Student: The target is a nuclear transport factor 2 family protein from Streptomyces: MSIAEINTKVALSLLDAFTEGNVDRIVSLLADDATWWAAGSIPGVSGSRTKAEVATAVAGMADLSVTGTLPTTIHRTIAQGDLVAIEASTDARFTNGRAYQNQYMFLIRVRDGEIVEVKEYMDTELARATFLG

The starting nanobody, numbered sequentially, is: QVQLVESGGGLVQAGGSLRLSCAASGFTFSDYNKYWYRQAPGKEREWVAAIVYKTGRTRYADSVKGRFTISRDNAKNTVYLQMNSLKPEDTAVYYCNVDGNTRDTPTTEYWGQGTQVTVSA

A model of the two together, with the target as the first chain:
Amino acid sequence: MSIAEINTKVALSLLDAFTEGNVDRIVSLLADDATWWAAGSIPGVSGSRTKAEVATAVAGMADLSVTGTLPTTIHRTIAQGDLVAIEASTDARFTNGRAYQNQYMFLIRVRDGEIVEVKEYMDTELARATFLG
Amino acid sequence: QVQLVESGGGLVQAGGSLRLSCAASGFTFSDYNKYWYRQAPGKEREWVAAIVYKTGRTRYADSVKGRFTISRDNAKNTVYLQMNSLKPEDTAVYYCNVDGNTRDTPTTEYWGQGTQVTVSA
Repeated sequence: MSIAEINTKVALSLLDAFTEGNVDRIVSLLADDATWWAAGSIPGVSGSRTKAEVATAVAGMADLSVTGTLPTTIHRTIAQGDLVAIEASTDARFTNGRAYQNQYMFLIRVRDGEIVEVKEYMDTELARATFLG
Repeated sequence: QVQLVESGGGLVQAGGSLRLSCAASGFTFSDYNKYWYRQAPGKEREWVAAIVYKTGRTRYADSVKGRFTISRDNAKNTVYLQMNSLKPEDTAVYYCNVDGNTRDTPTTEYWGQGTQVTVSA
């Protein structure tokens, strides 16, 4: 198995954990000094997070969903070196009656079987309207 | 082809119990999340309960917690809603609903036609 294939499996495991609502698994895939950045200017949502801050944010997001999960469909992956790009979408139902149907690009850096950096890009207006509107 | 058929509705006095069933066919039942929704006259349809396909985790709307229980039997392709301590406010058409949203499966949603529950004071 090539290093690109190994890194892709690690990165896809992160999205599997979101689909399952497995907060502990999400956190365990991150290196201790990992950073997670979300695009946009959404108060309380956008910007960089540490591993500990990710754990808090993911637990809070799971509570918004009627299933406690954020189901993610993978459309394609591209890997080169230590980077994996994943095109994905989510379709979740929130307890307030809103649907959250967003499209994502994740750029994930993997080193030594651990995720050291995540950048997530999405429709930021949809995200703002869903979480703050 | 795809069918969701609710049954078990009816008229019941306040404090009573009913068990709703939803029999499914035409798709891989075990790969779908199962939900109950309800719609009272003049109101928007609201979520009542969910059971996650993979884990069996259950979640409930605050208005029904402790009184209603969702369950499933994958061998019988059936999802249930046990409704105890019924109140007049629970009067509604109850809908079975499923969706398939796994990593490998595009979002697909099906609805039943509903079953009436009427709770008299």

Tutor: All structures and outcomes here are computed predictions of the interface, with no experiment behind them.

Student: What happens with T102R and R103Q in the binder's CDR3?

Tutor: The pair is predicted to be tolerated, with no real change, so the starting design remains our template. Binder R103 forms a salt bridge with target D16 and rests against I74, whereas Q103 only grazes the target. R102 gains a backbone hydrogen bond to target T73, which may offset that loss.

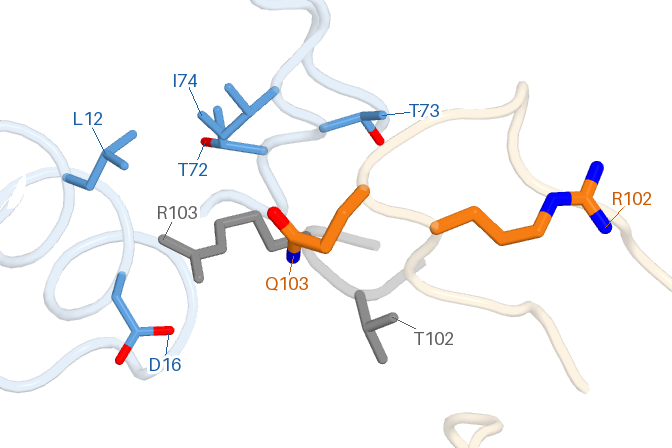
T102R and R103Q near target D16, T73 and I74, with old side chains gray, new ones orange and target residues blue. Only one of the repeated predictions is pictured each time, with dashes for its possible hydrogen bonds; only those that persist from model to model count as bonds in the text.

Student: What about R57F in CDR2 with R103M?

Tutor: This variant is predicted to be severely damaging. In the template, R57 lightly touches target T67 and G68. Methionine cannot keep the salt bridge to target D16, but no reliable pose emerges to show which substitution matters more.

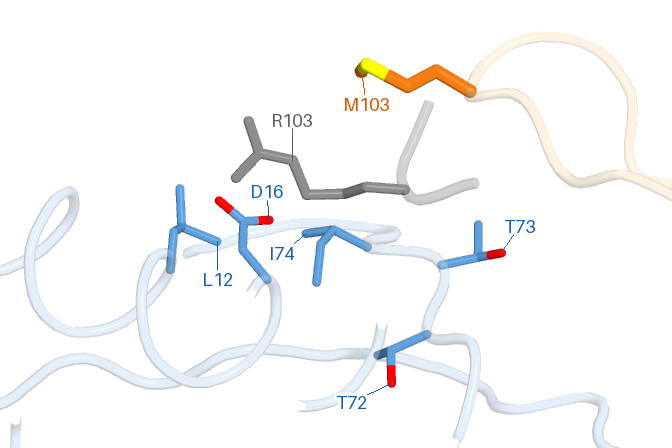
R103M, overlaid on the template's pose, near target L12, D16 and I74.

Student: And A50Y in CDR2 with T107V in CDR3?

Tutor: They are predicted to be very damaging, and the binder's placement becomes uncertain. A50 just reaches target V66, so tyrosine may crowd that loop. Valine also lacks the hydroxyl that probably lets T107 hydrogen-bond to target D91.

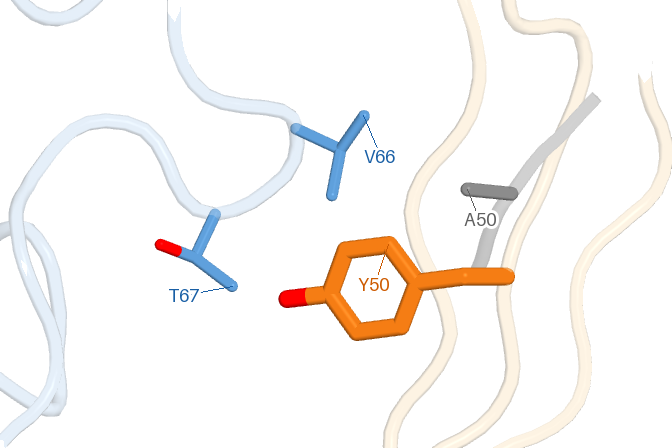
A50Y beside target V66 and T67.

Student: How does A50L fare with R103S?

Tutor: It is predicted to be strongly damaging, with no dependable complex to inspect. Leucine may be too bulky beside target V66, while serine has neither arginine's charge for D16 nor its reach across I74.

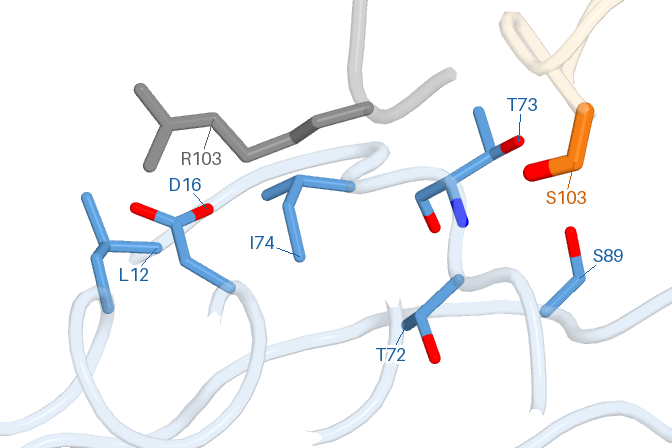
R103S, overlaid on the template's pose, near target D16 and I74.

Student: Suppose we make Y35F in CDR1 and R59F in CDR2?

Tutor: That is predicted to be highly damaging. Binder Y35 lies against target V66, T67 and R93, and binder R59 hydrogen-bonds to the backbone of target D63 and S65. Phenylalanine's side chain cannot donate such bonds, a plausible cause, though the variant has no trustworthy pose.

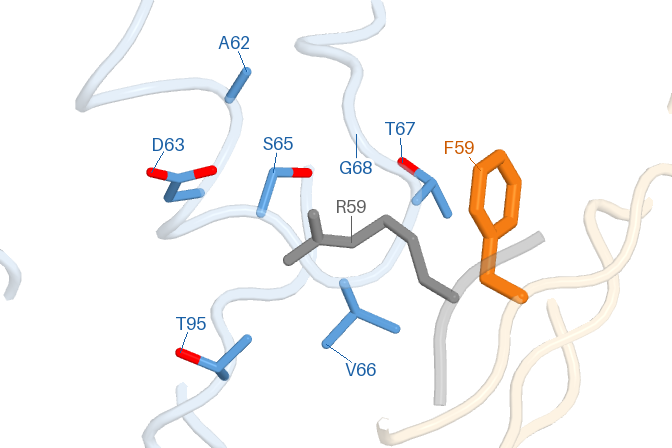
R59F beside target D63, S65, V66 and T67.

Student: What do N97Q and N101D do in CDR3?

Tutor: They are predicted to be severely damaging, leaving the binding mode unresolved. N97 hydrogen-bonds to target R93, and N101 sits against target P71. The longer glutamine may fit poorly, or aspartate may bring an unwelcome charge near target D91.

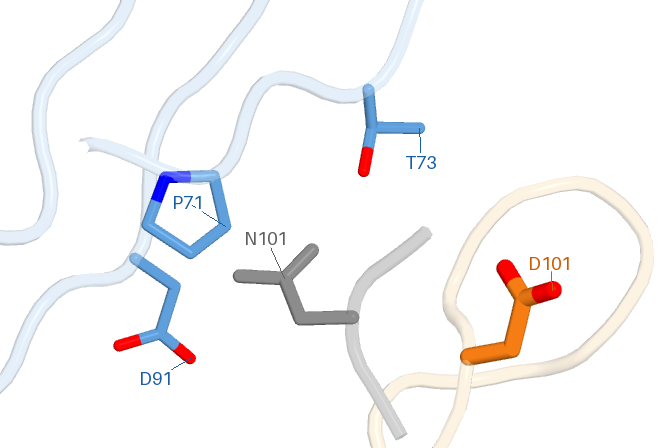
N101D, overlaid on the template's pose, near target P71, T73 and D91.

Student: And R103P with E109K, also in CDR3?

Tutor: This pair is predicted to be damaging. Both original residues form salt bridges, R103 to target D16 and E109 to target R93. No clear pose results, but proline could distort the loop, and lysine could repel R93.

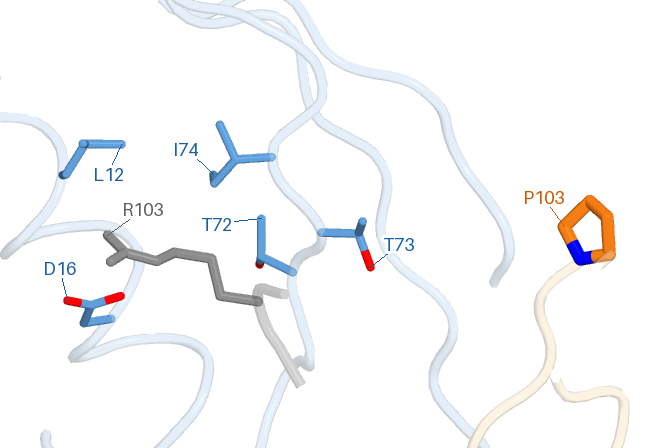
R103P, overlaid on the template's pose, near target D16 and I74.

Student: What follows from N101G and R103L?

Tutor: The prediction is that they are damaging, with no settled placement. Glycine removes the side chain that meets target P71 and may loosen CDR3, while leucine cannot pair with target D16.

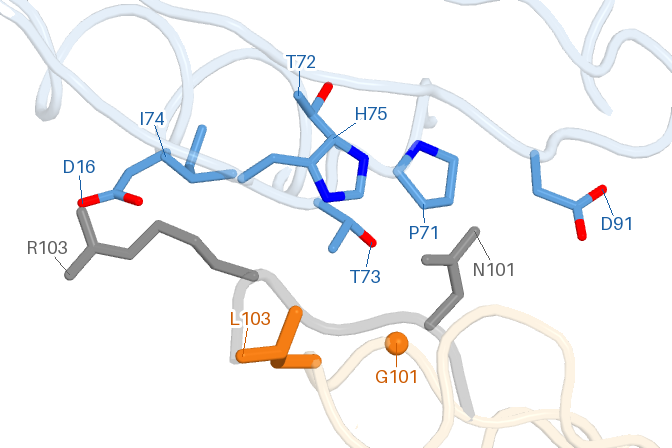
N101G and R103L, overlaid on the template's pose, near target D16, P71 and I74.

Student: How about Y32W in CDR1 with D104Y in CDR3?

Tutor: This variant is predicted to be strongly advantageous and becomes the template. D104 has no stable contact, but Y104 lies against target I74, an aromatic ring suiting a hydrophobic side chain. Position 32 makes no lasting contact either way, though its contribution cannot be separated out.

Elsewhere, binder R103 now meets target L12, R57 hydrogen-bonds to the backbone of target T67, and T105 gains a backbone hydrogen bond to target T73. Binder R59 loses its packing against target G68, and T107 its bond to target D91.

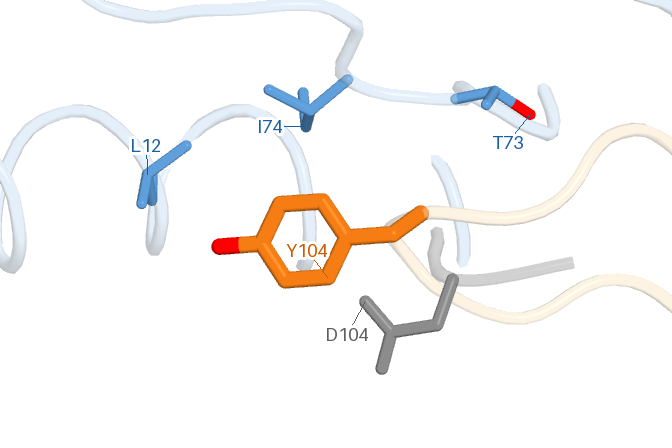
D104Y near target L12, T73 and I74.

Student: On that template, what do N97S and T105V in CDR3 give?

Tutor: They are predicted to be advantageous, and both carry forward. The smaller serine keeps the hydrogen bond to target R93, and framework Y37 now packs against that arginine, perhaps because it has more room. V105 loses the backbone bond to target T73, but binder P106 settles against that residue.

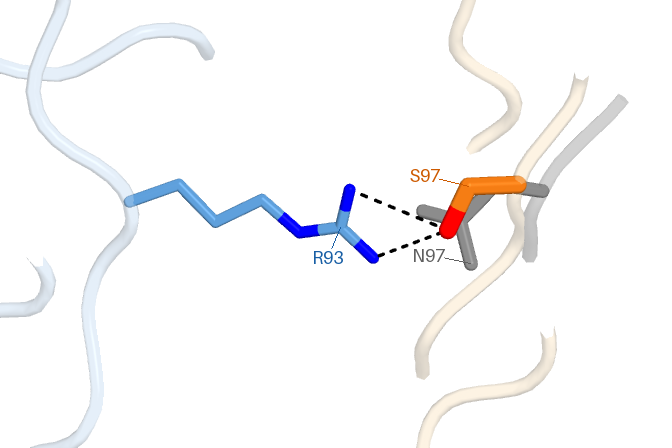
N97S beside target R93.

Student: What if S97N is combined with E109D?

Tutor: The combination is predicted to be very damaging. Both positions keep their bonds to target R93, yet binder Y37 stops packing against it. Binder R59 and N101 also lose hydrogen bonds to the target backbone at A62 and T72. Side-chain length around R93 may therefore influence how the whole binder sits.

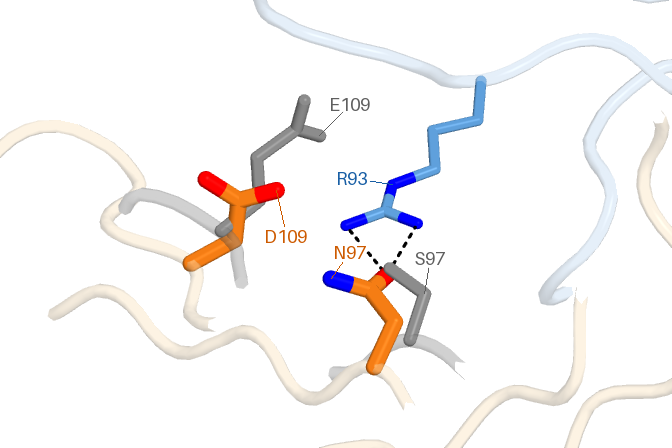
S97N and E109D around target R93.

Student: And A50I with R57E, both in CDR2?

Tutor: These are predicted to be severely damaging, and no convincing complex forms. Glutamate cannot replace R57 as a hydrogen-bond donor to the backbone of target T67. Isoleucine may crowd target V66, as suspected for tyrosine and leucine.

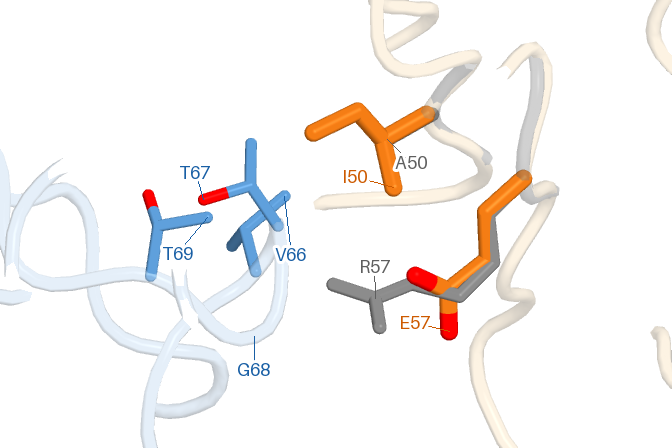
A50I and R57E, overlaid on the template's pose, near target V66, T67 and G68.

Student: How do T102Q and E109Q in CDR3 turn out?

Tutor: Together they are predicted to be highly damaging. Position 102 only brushes the target before and after, while Q109 trades the salt bridge with target R93 for a hydrogen bond. Binder Y35 and Y37 stop packing against R93, and S97 loses its bond to it, suggesting that the negative charge helps hold this arginine in place.

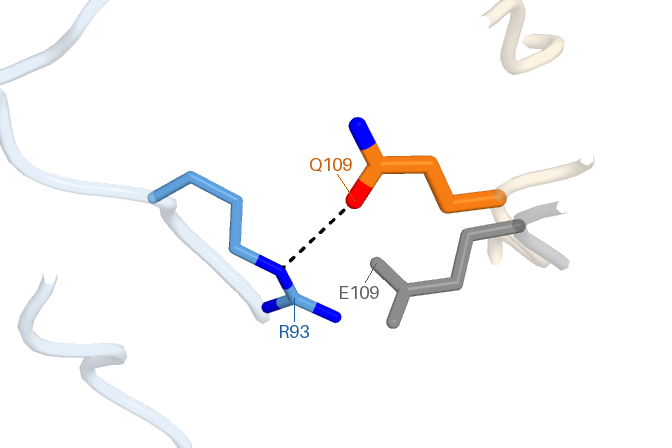
E109Q beside target R93.

Student: What about Y53R in CDR2 with V105T?

Tutor: The variant is predicted to be advantageous, making it the new template. Restoring T105 recovers the backbone hydrogen bond to target T73, and R53 lightly touches target T19 and P71, where tyrosine has no stable contact. Binder K54 loses its salt bridge to target E20, and P106 its packing against target T73. Either substitution could account for the gain.

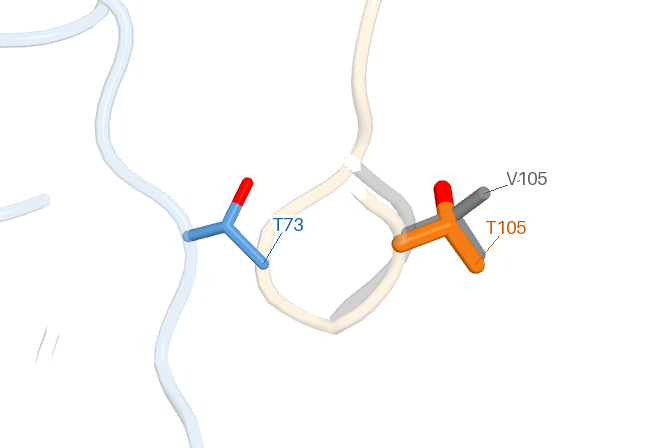
V105T beside target T73.

Student: What is the effect of Y35N with Y104K?

Tutor: It is predicted to be strongly damaging. The binder gives up two rings, one against target V66, T67 and R93, the other against I74. The new pose is unreliable, but polar replacements probably cover those surfaces poorly.

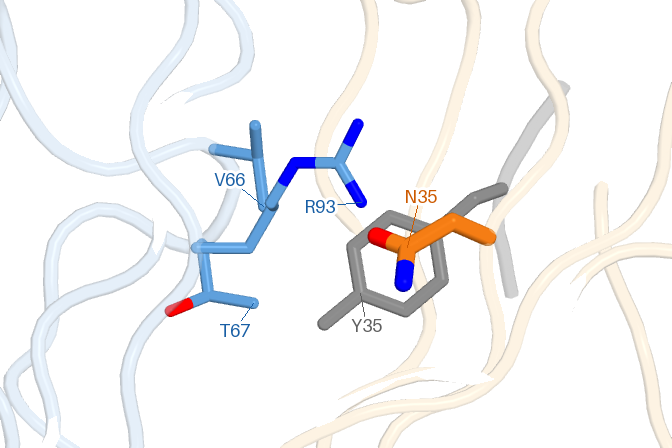
Y35N near target V66, T67 and R93.

Student: And Y35L with V52L in CDR2?

Tutor: That pair is predicted to be very damaging. L35 keeps target V66 but loses T67 and R93, and binder Y37, S97 and D99 lose their interactions with R93 too. L52 adds target T69 to its T67 contact, and binder K54 regains target E20, apparently without compensating. Tyrosine's ring may help organize the R93 site.

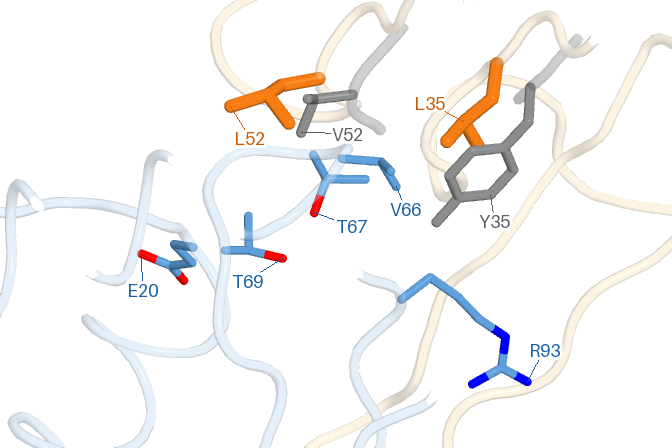
Y35L and V52L near target V66, T67, T69 and R93.

Student: What comes of R53Y with V98Y in CDR3?

Tutor: They are predicted to be damaging, so the template stands. Y53 gives up the light contacts with target T19 and P71, while binder K54 recovers its salt bridge to target E20. Position 98 only skims target R93 either way. These contacts do not clearly explain the decline.

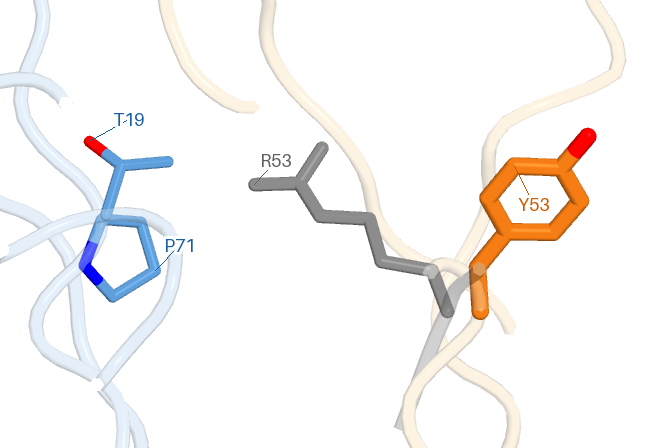
R53Y near target T19 and P71.

Student: Which design is best overall?

Tutor: The template carrying Y32W, Y53R, N97S and D104Y is predicted to be far better than the start, with a confidently modelled interface. Its sequence is: QVQLVESGGGLVQAGGSLRLSCAASGFTFSDWNKYWYRQAPGKEREWVAAIVRKTGRTRYADSVKGRFTISRDNAKNTVYLQMNSLKPEDTAVYYCSVDGNTRYTPTTEYWGQGTQVTVSA

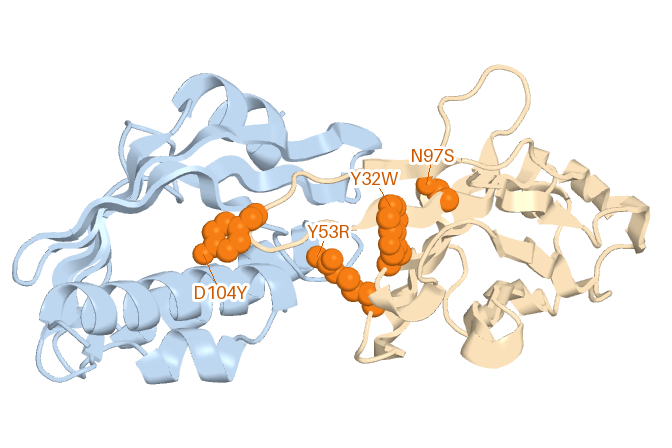
The final complex, with the target pale blue, the binder pale orange and side chains that differ from the start as orange spheres.

Student: So what does this target want from a binder?

Tutor: The predictions favor surrounding target R93 with acidic D99 and E109, a small hydrogen-bonding S97, and aromatic Y35 and Y37. At the target loop around V66 and T67, they favor packing from binder N33, Y35, W47 and V52, with R57 and R59 donating hydrogen bonds to its backbone. In CDR3, they favor aromatic Y104 against target I74, N101 and T105 bonding to the target strand at T72 and T73, and R103 pairing with target D16, although glutamine is tolerated there alongside T102R.

Because the substitutions come in pairs, individual blame is uncertain. Still, the predictions argue against enlarging binder A50, replacing Y35, removing the arginines at 57 and 59, or shortening, neutralizing or reversing the charge of E109.